# An antibody Fv against a KTSC domain-containing protein

The surface covered by the binder consisted of a helical face, several strands and their adjoining loops on a KTSC domain-containing protein from a Saprospiraceae bacterium. Every structure and every effect on binding described here was computed, not measured.

Target sequence: MRHIGNIPHKNLVINVFKNDNKYILKVEIGPFEQVYKFLESDKIKGFQDIENLVNLEFTDSAFAIFDKMNAEYKKLII

Starting Fv: VH: EVQLQQSGAELVKPGASVKLSCKASGYTFTDLYMYWVKQRPGQGPEWIGEIRPGNDKTKFNEKFKSKATLTVDKSSSTAYIQLSSLTSEDSAVYYCSSPVVNQVTGELYVYWGQGTTLTVSS VL: DVVMTQTPKFLLVSAGDRVTITCKASQSYAILIAWYQQKPGQSPKLLIYYLSSRQTGVPDRFTGSGYGTDFTFTISAVQAEDLAVYFCQQSSDLQWTFGGGTKLEIK

HC and LC mark the binder's heavy and light chains, and residues without either label belong to the target. Numbering runs sequentially along each chain, not by an antibody scheme. Each variant was made from, and compared with, the baseline, meaning the best design up to that point.

## CDR-L1, CDR-L2 and the heavy-chain loops

LC A30S, which added a hydroxyl in CDR-L1, was predicted to be neutral. Neither the starting design nor this variant could be placed reliably on the target, so there were no contacts to compare, and the baseline stayed.

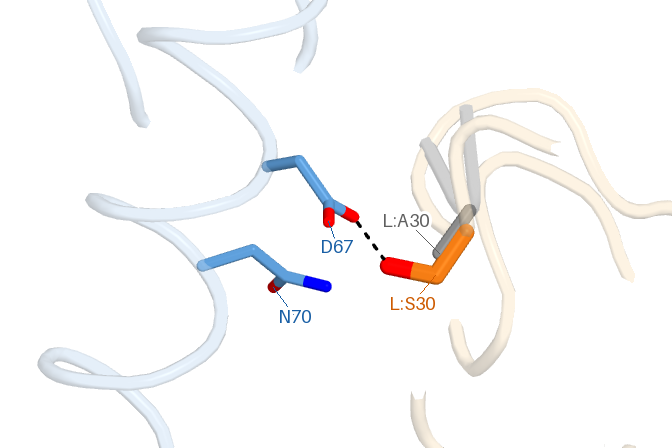
LC A30S is shown with Asp67 and Asn70, with the old side chain in gray, the new one in orange and target residues in blue. Only one of the repeated predictions is pictured each time, with dashes for its possible hydrogen bonds; the text counts only contacts that most of the models share.

LC I31V in CDR-L1, together with LC S52D in CDR-L2, left predicted binding unchanged. Trimming a methyl group and adding a negative charge still produced no dependable binding mode, and neither mutation was kept.

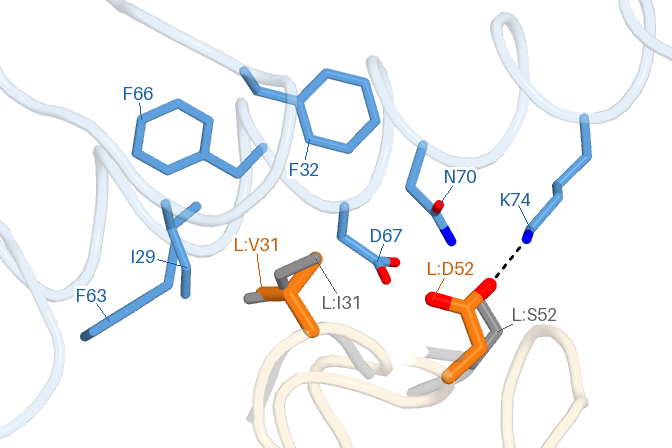
LC I31V and S52D are shown with Ile29, Phe32, Phe63, Phe66, Asp67, Asn70 and Lys74.

The variant combining HC Y33H in CDR-H1 with LC S28N in CDR-L1 ranked lower and was dropped. Its placement was as uncertain as the baseline's, so contacts could not explain the decline or assign it to either mutation.

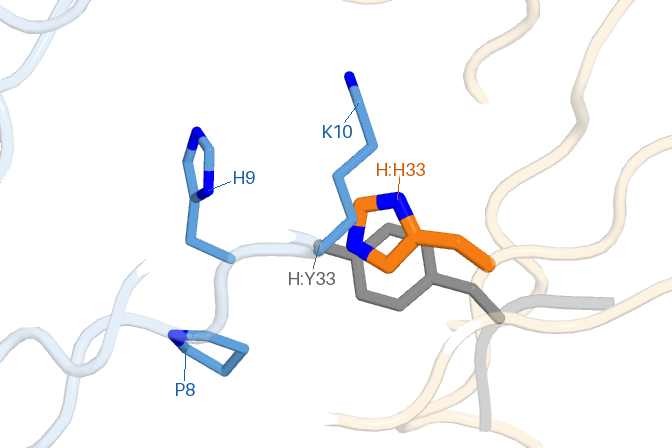
HC Y33H is shown with Pro8, His9 and Lys10.

Pairing HC R52L in CDR-H2 with LC A30S was neutral in the prediction. Exchanging a positive charge for a hydrophobic side chain left the complex unresolved, and the starting design remained the baseline.

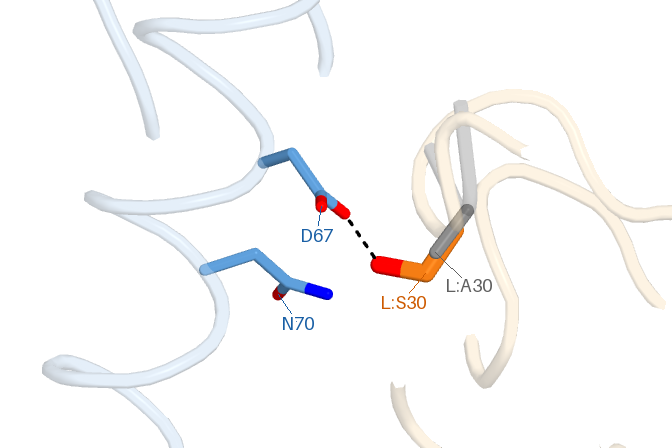
LC A30S is shown with Asp67 and Asn70.

HC Y33W in CDR-H1 was predicted to be beneficial. The Fv now took up a well-defined position, with HC Trp33 lying against the loop residues Pro8, His9 and Lys10. The broad indole probably covered the proline ring and neighboring side chains better than a single ring could. This variant became the baseline.

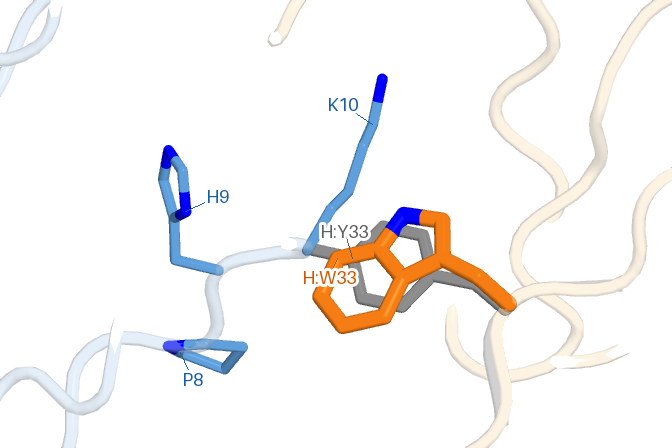
HC Y33W is shown with Pro8, His9 and Lys10.

## The light-chain face and CDR-H3

With LC Y29F, Y50I and S91D, one in each light-chain CDR, predicted binding was reduced. In the baseline, LC Tyr29 had rested on Asp60, Phe63 and Ala64 and hydrogen-bonded to the Asp60 backbone. LC Tyr50 had covered Ile29 and Gly30, while LC Ser91 hydrogen-bonded to Asn11. The variant had no reliable placement and was discarded. Putting a carboxylate beside Asn11 or removing the ring at LC 50 could have been costly, but the effects were not separable.

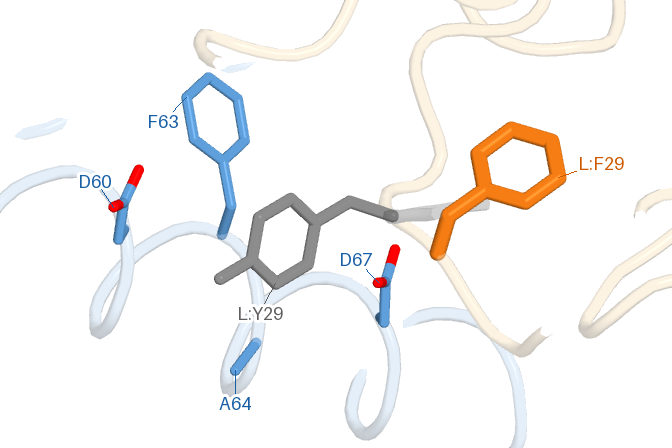
LC Y29F is shown with Asp60, Phe63, Ala64 and Asp67.

LC D93G in CDR-L3 made no appreciable difference to predicted binding. The aspartate had hydrogen-bonded to His9 and Thr59, bonded to Lys10 through its backbone and touched Leu56, whereas glycine held no consistent contact. However, the aspartate also sat near the like-charged Asp60, so relief of that repulsion may have offset the lost bonds. The baseline kept LC Asp93.

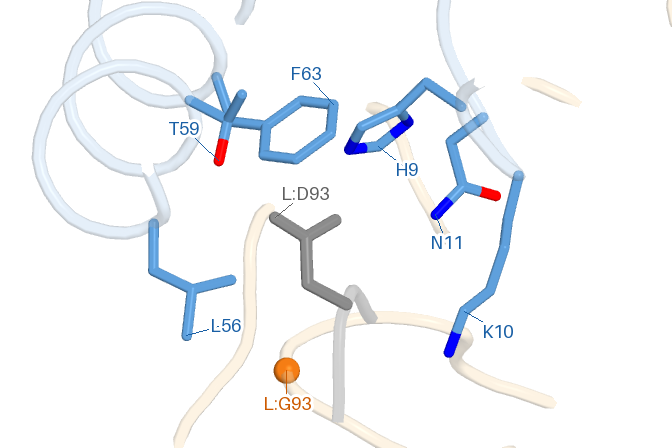
LC D93G is shown with His9, Lys10, Asn11, Leu56, Thr59 and Phe63.

Combining HC Q103I in CDR-H3 with LC A30K and D93L made the design far less likely to bind, by the model. Previously HC Gln103 had leaned on Val13, the LC Ala30 backbone had hydrogen-bonded to Asp67, and LC Asp93 had made its polar contacts. The variant could no longer be positioned with confidence and was set aside. Since glycine had been tolerated at LC 93, losing the aspartate alone seemed an insufficient explanation, and the added bulk at LC 30 or 93 may have mattered.

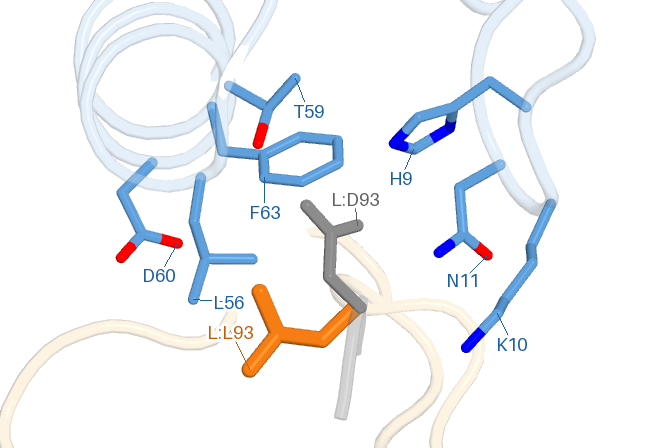
LC D93L is shown, with the variant laid onto the earlier design's pose, beside His9, Lys10, Asn11, Leu56, Thr59, Asp60 and Phe63.

HC G106H in CDR-H3 and LC Y50H in CDR-L2 together improved predicted binding. HC Gly106 had only grazed Gly30, but histidine reached the strand residues Val13 and Glu28 and hydrogen-bonded to the Gly30 backbone. The smaller ring at LC 50 kept Ile29 and gave up Gly30. Elsewhere, HC Val101 gained contact with Asn11, and HC Glu50 lost its packing against Lys10. The histidines may have shared this patch more effectively, and both entered the baseline.

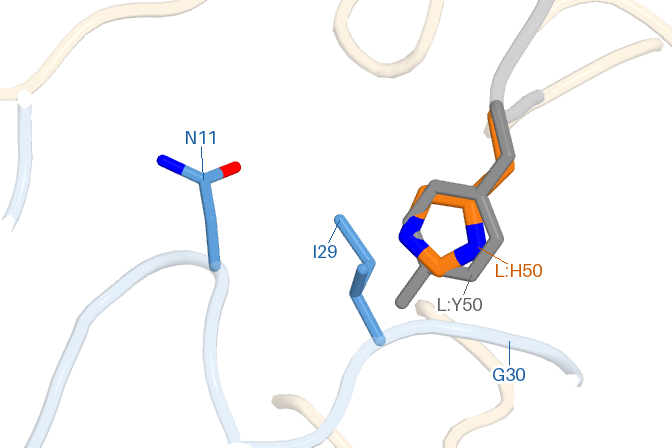
LC Y50H is shown with Asn11, Ile29 and Gly30.

LC L32Y in CDR-L1 was predicted to be strongly deleterious. Leucine had fitted against Asn11 and Phe63, where the target's loop met its helical face, and with tyrosine no trustworthy complex emerged. The longer, rigid side chain was probably too large for that junction, so LC Leu32 stayed.

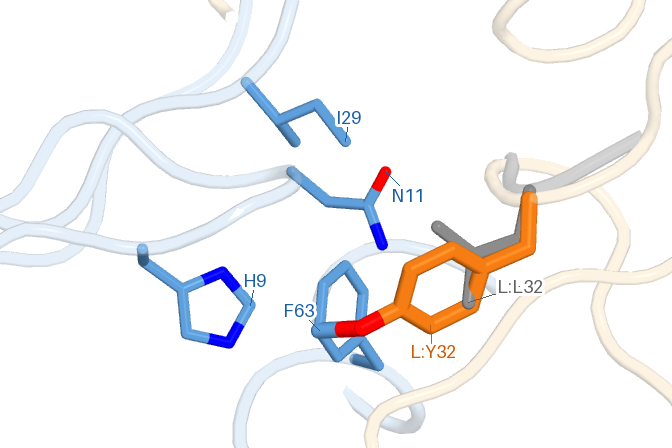
LC L32Y is shown with His9, Asn11, Ile29 and Phe63.

## The helical face and neighboring strands

The variant carrying LC Y29F in CDR-L1 and LC L94R in CDR-L3 ranked higher. Phenylalanine gave up tyrosine's hydrogen bonds to Asp60 but still lay across Asp60, Phe63 and Ala64. Where LC Leu94 had merely brushed Leu56, arginine settled against it and formed a salt bridge with Asp60, plausibly replacing the hydroxyl as that acid's partner. LC Ile31 also gained contact with Phe66, and LC His50 a hydrogen bond to Asn11. Both mutations were carried forward, with their separate contributions unknown.

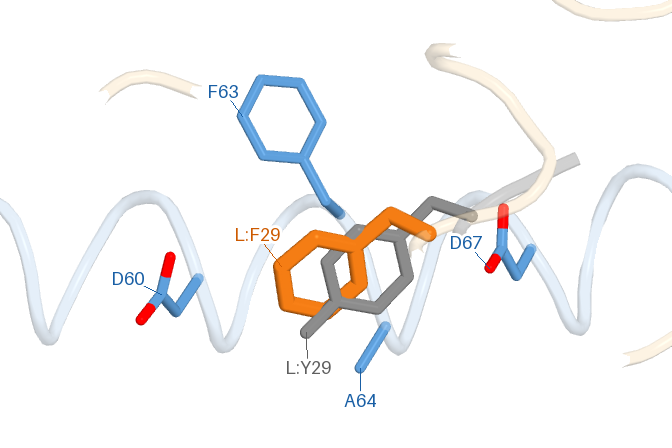
LC Y29F is shown with Asp60, Phe63, Ala64 and Asp67.

LC S28G in CDR-L1, with LC S52D and S53N in CDR-L2, was predicted to be beneficial. LC 28 remained in marginal contact with Asp67, and LC 53 had no lasting partner before or after. LC Asp52 turned a glancing contact with Lys74 into a salt bridge, and the framework residue LC Tyr67 came to rest on Ala71. The charge pair was the likeliest contributor, though it was not isolated, and S52D had shown no benefit alongside I31V before the Fv had a defined position. All three mutations joined the baseline.

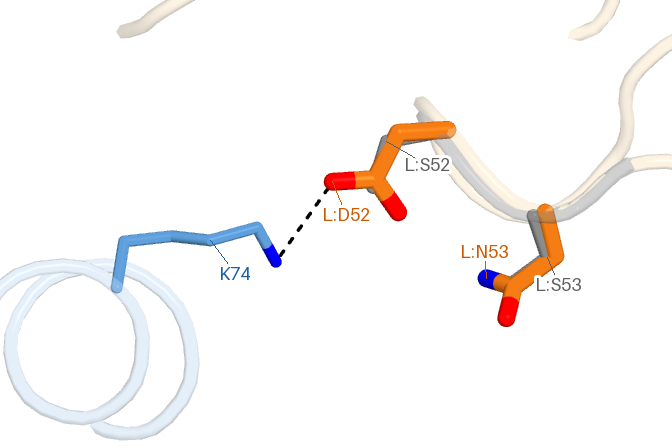
LC S52D and S53N are shown with Lys74.

After HC V101A in CDR-H3 and LC F29K in CDR-L1, predicted binding was sharply reduced. Alanine still reached Asn11 but lost Val13. Lysine touched Phe63, Ala64 and Asp67, no longer covered Asp60 and formed no salt bridge. Although LC Arg94 gained packing against Asp60, LC Leu32 and Ser91 lost their contacts with Asn11, and LC Tyr67 left Ala71. Weakening nonpolar contacts on both chains apparently loosened the wider interface, and the variant was rejected.

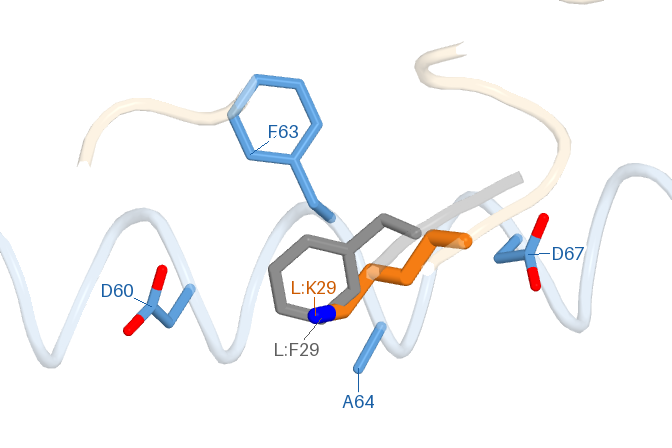
LC F29K is shown with Asp60, Phe63, Ala64 and Asp67.

LC F29P with LC R94L was less likely to bind, by the model. Proline reached only Phe63, while leucine lost the Asp60 salt bridge and scarcely met Leu56. The contacts of HC Gln103 with Val13, LC Tyr67 with Ala71 and LC Ser91 with Asn11 also disappeared. Both mutations withdrew from Asp60, which suggested that this part of the helix needed covering. Neither was kept.

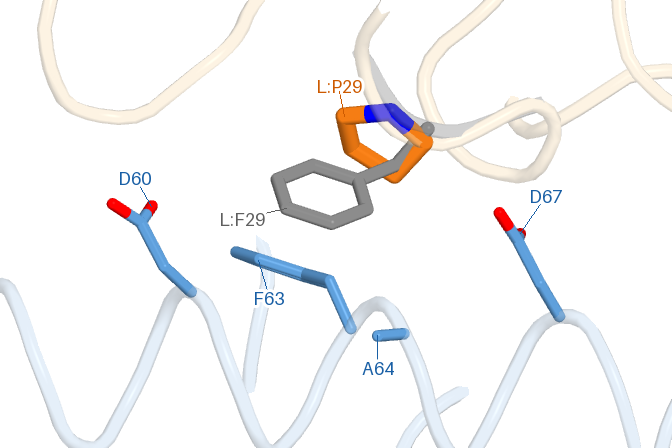
LC F29P is shown with Asp60, Phe63, Ala64 and Asp67.

LC H50Y, restoring the original CDR-L2 residue, ranked lower. Histidine had hydrogen-bonded to Asn11 and touched Ile29, while tyrosine touched both and bonded to the Asn11 backbone instead. LC Asp93 gained a backbone hydrogen bond to Lys10, but HC Val101 lost Val13. These contacts did not clearly explain the result, though the larger ring may have displaced CDR-H3. LC His50 was retained.

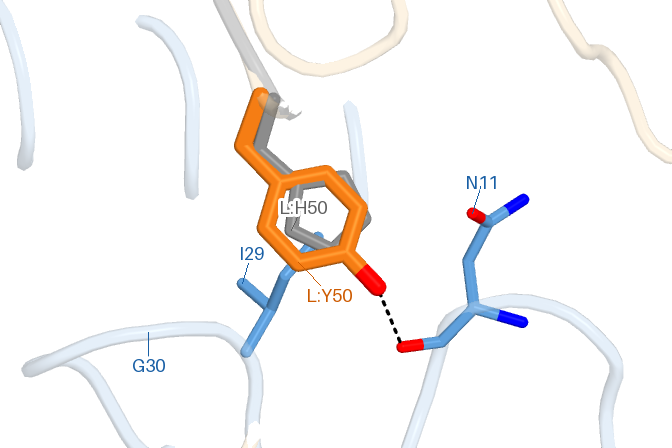
LC H50Y is shown with Asn11, Ile29 and Gly30.

## The assembled interface

The best design carried HC Y33W and G106H with LC S28G, Y29F, Y50H, S52D, S53N and L94R. It ranked far above the starting design, and its interface was modelled with confidence.

Final Fv: VH: EVQLQQSGAELVKPGASVKLSCKASGYTFTDLWMYWVKQRPGQGPEWIGEIRPGNDKTKFNEKFKSKATLTVDKSSSTAYIQLSSLTSEDSAVYYCSSPVVNQVTHELYVYWGQGTTLTVSS VL: DVVMTQTPKFLLVSAGDRVTITCKASQGFAILIAWYQQKPGQSPKLLIYHLDNRQTGVPDRFTGSGYGTDFTFTISAVQAEDLAVYFCQQSSDRQWTFGGGTKLEIK

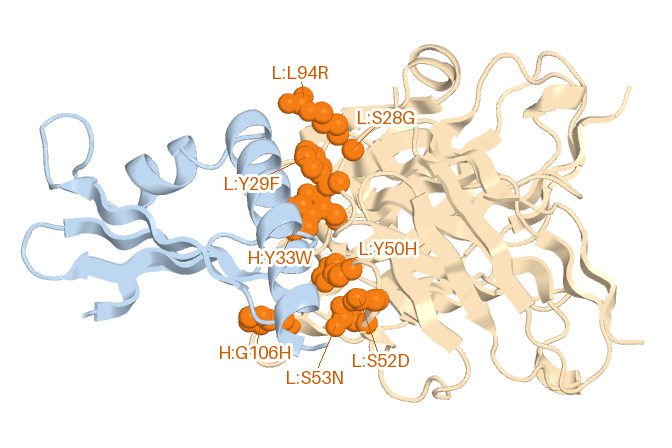
The final complex is shown with the target in pale blue, the binder in pale orange and side chains that differ from the start as orange spheres.

## What the predictions favored

On the Pro8–Lys10 loop, the predictions favored a large aromatic at HC 33, with tryptophan's benefit shown in isolation. Lys10 also met HC Tyr35 and Pro99 and paired with HC Glu50 in the final model, despite the nearby positive charge of HC Lys59. Around Asn11 and the strands, the favored set was valine at HC 101, histidine at HC 106 and histidine rather than tyrosine at LC 50.

Along the helical face, the model preferred an aromatic ring at LC 29 and aliphatic side chains at LC 31 and 32 over the patch formed by Ile29, Phe63 and Phe66. Complementary charges flanked them, with LC Arg94 at Asp60 and LC Asp52 at Lys74, although both arrived with other mutations. LC Asp93 was dispensable when tested, despite its hydrogen bonds.

The clearest change to avoid was a bulky aromatic at LC 32. On weaker evidence from combined mutations, the predictions also disfavored lysine or proline at LC 29, shortening HC Val101 and giving up the Asp60 salt bridge.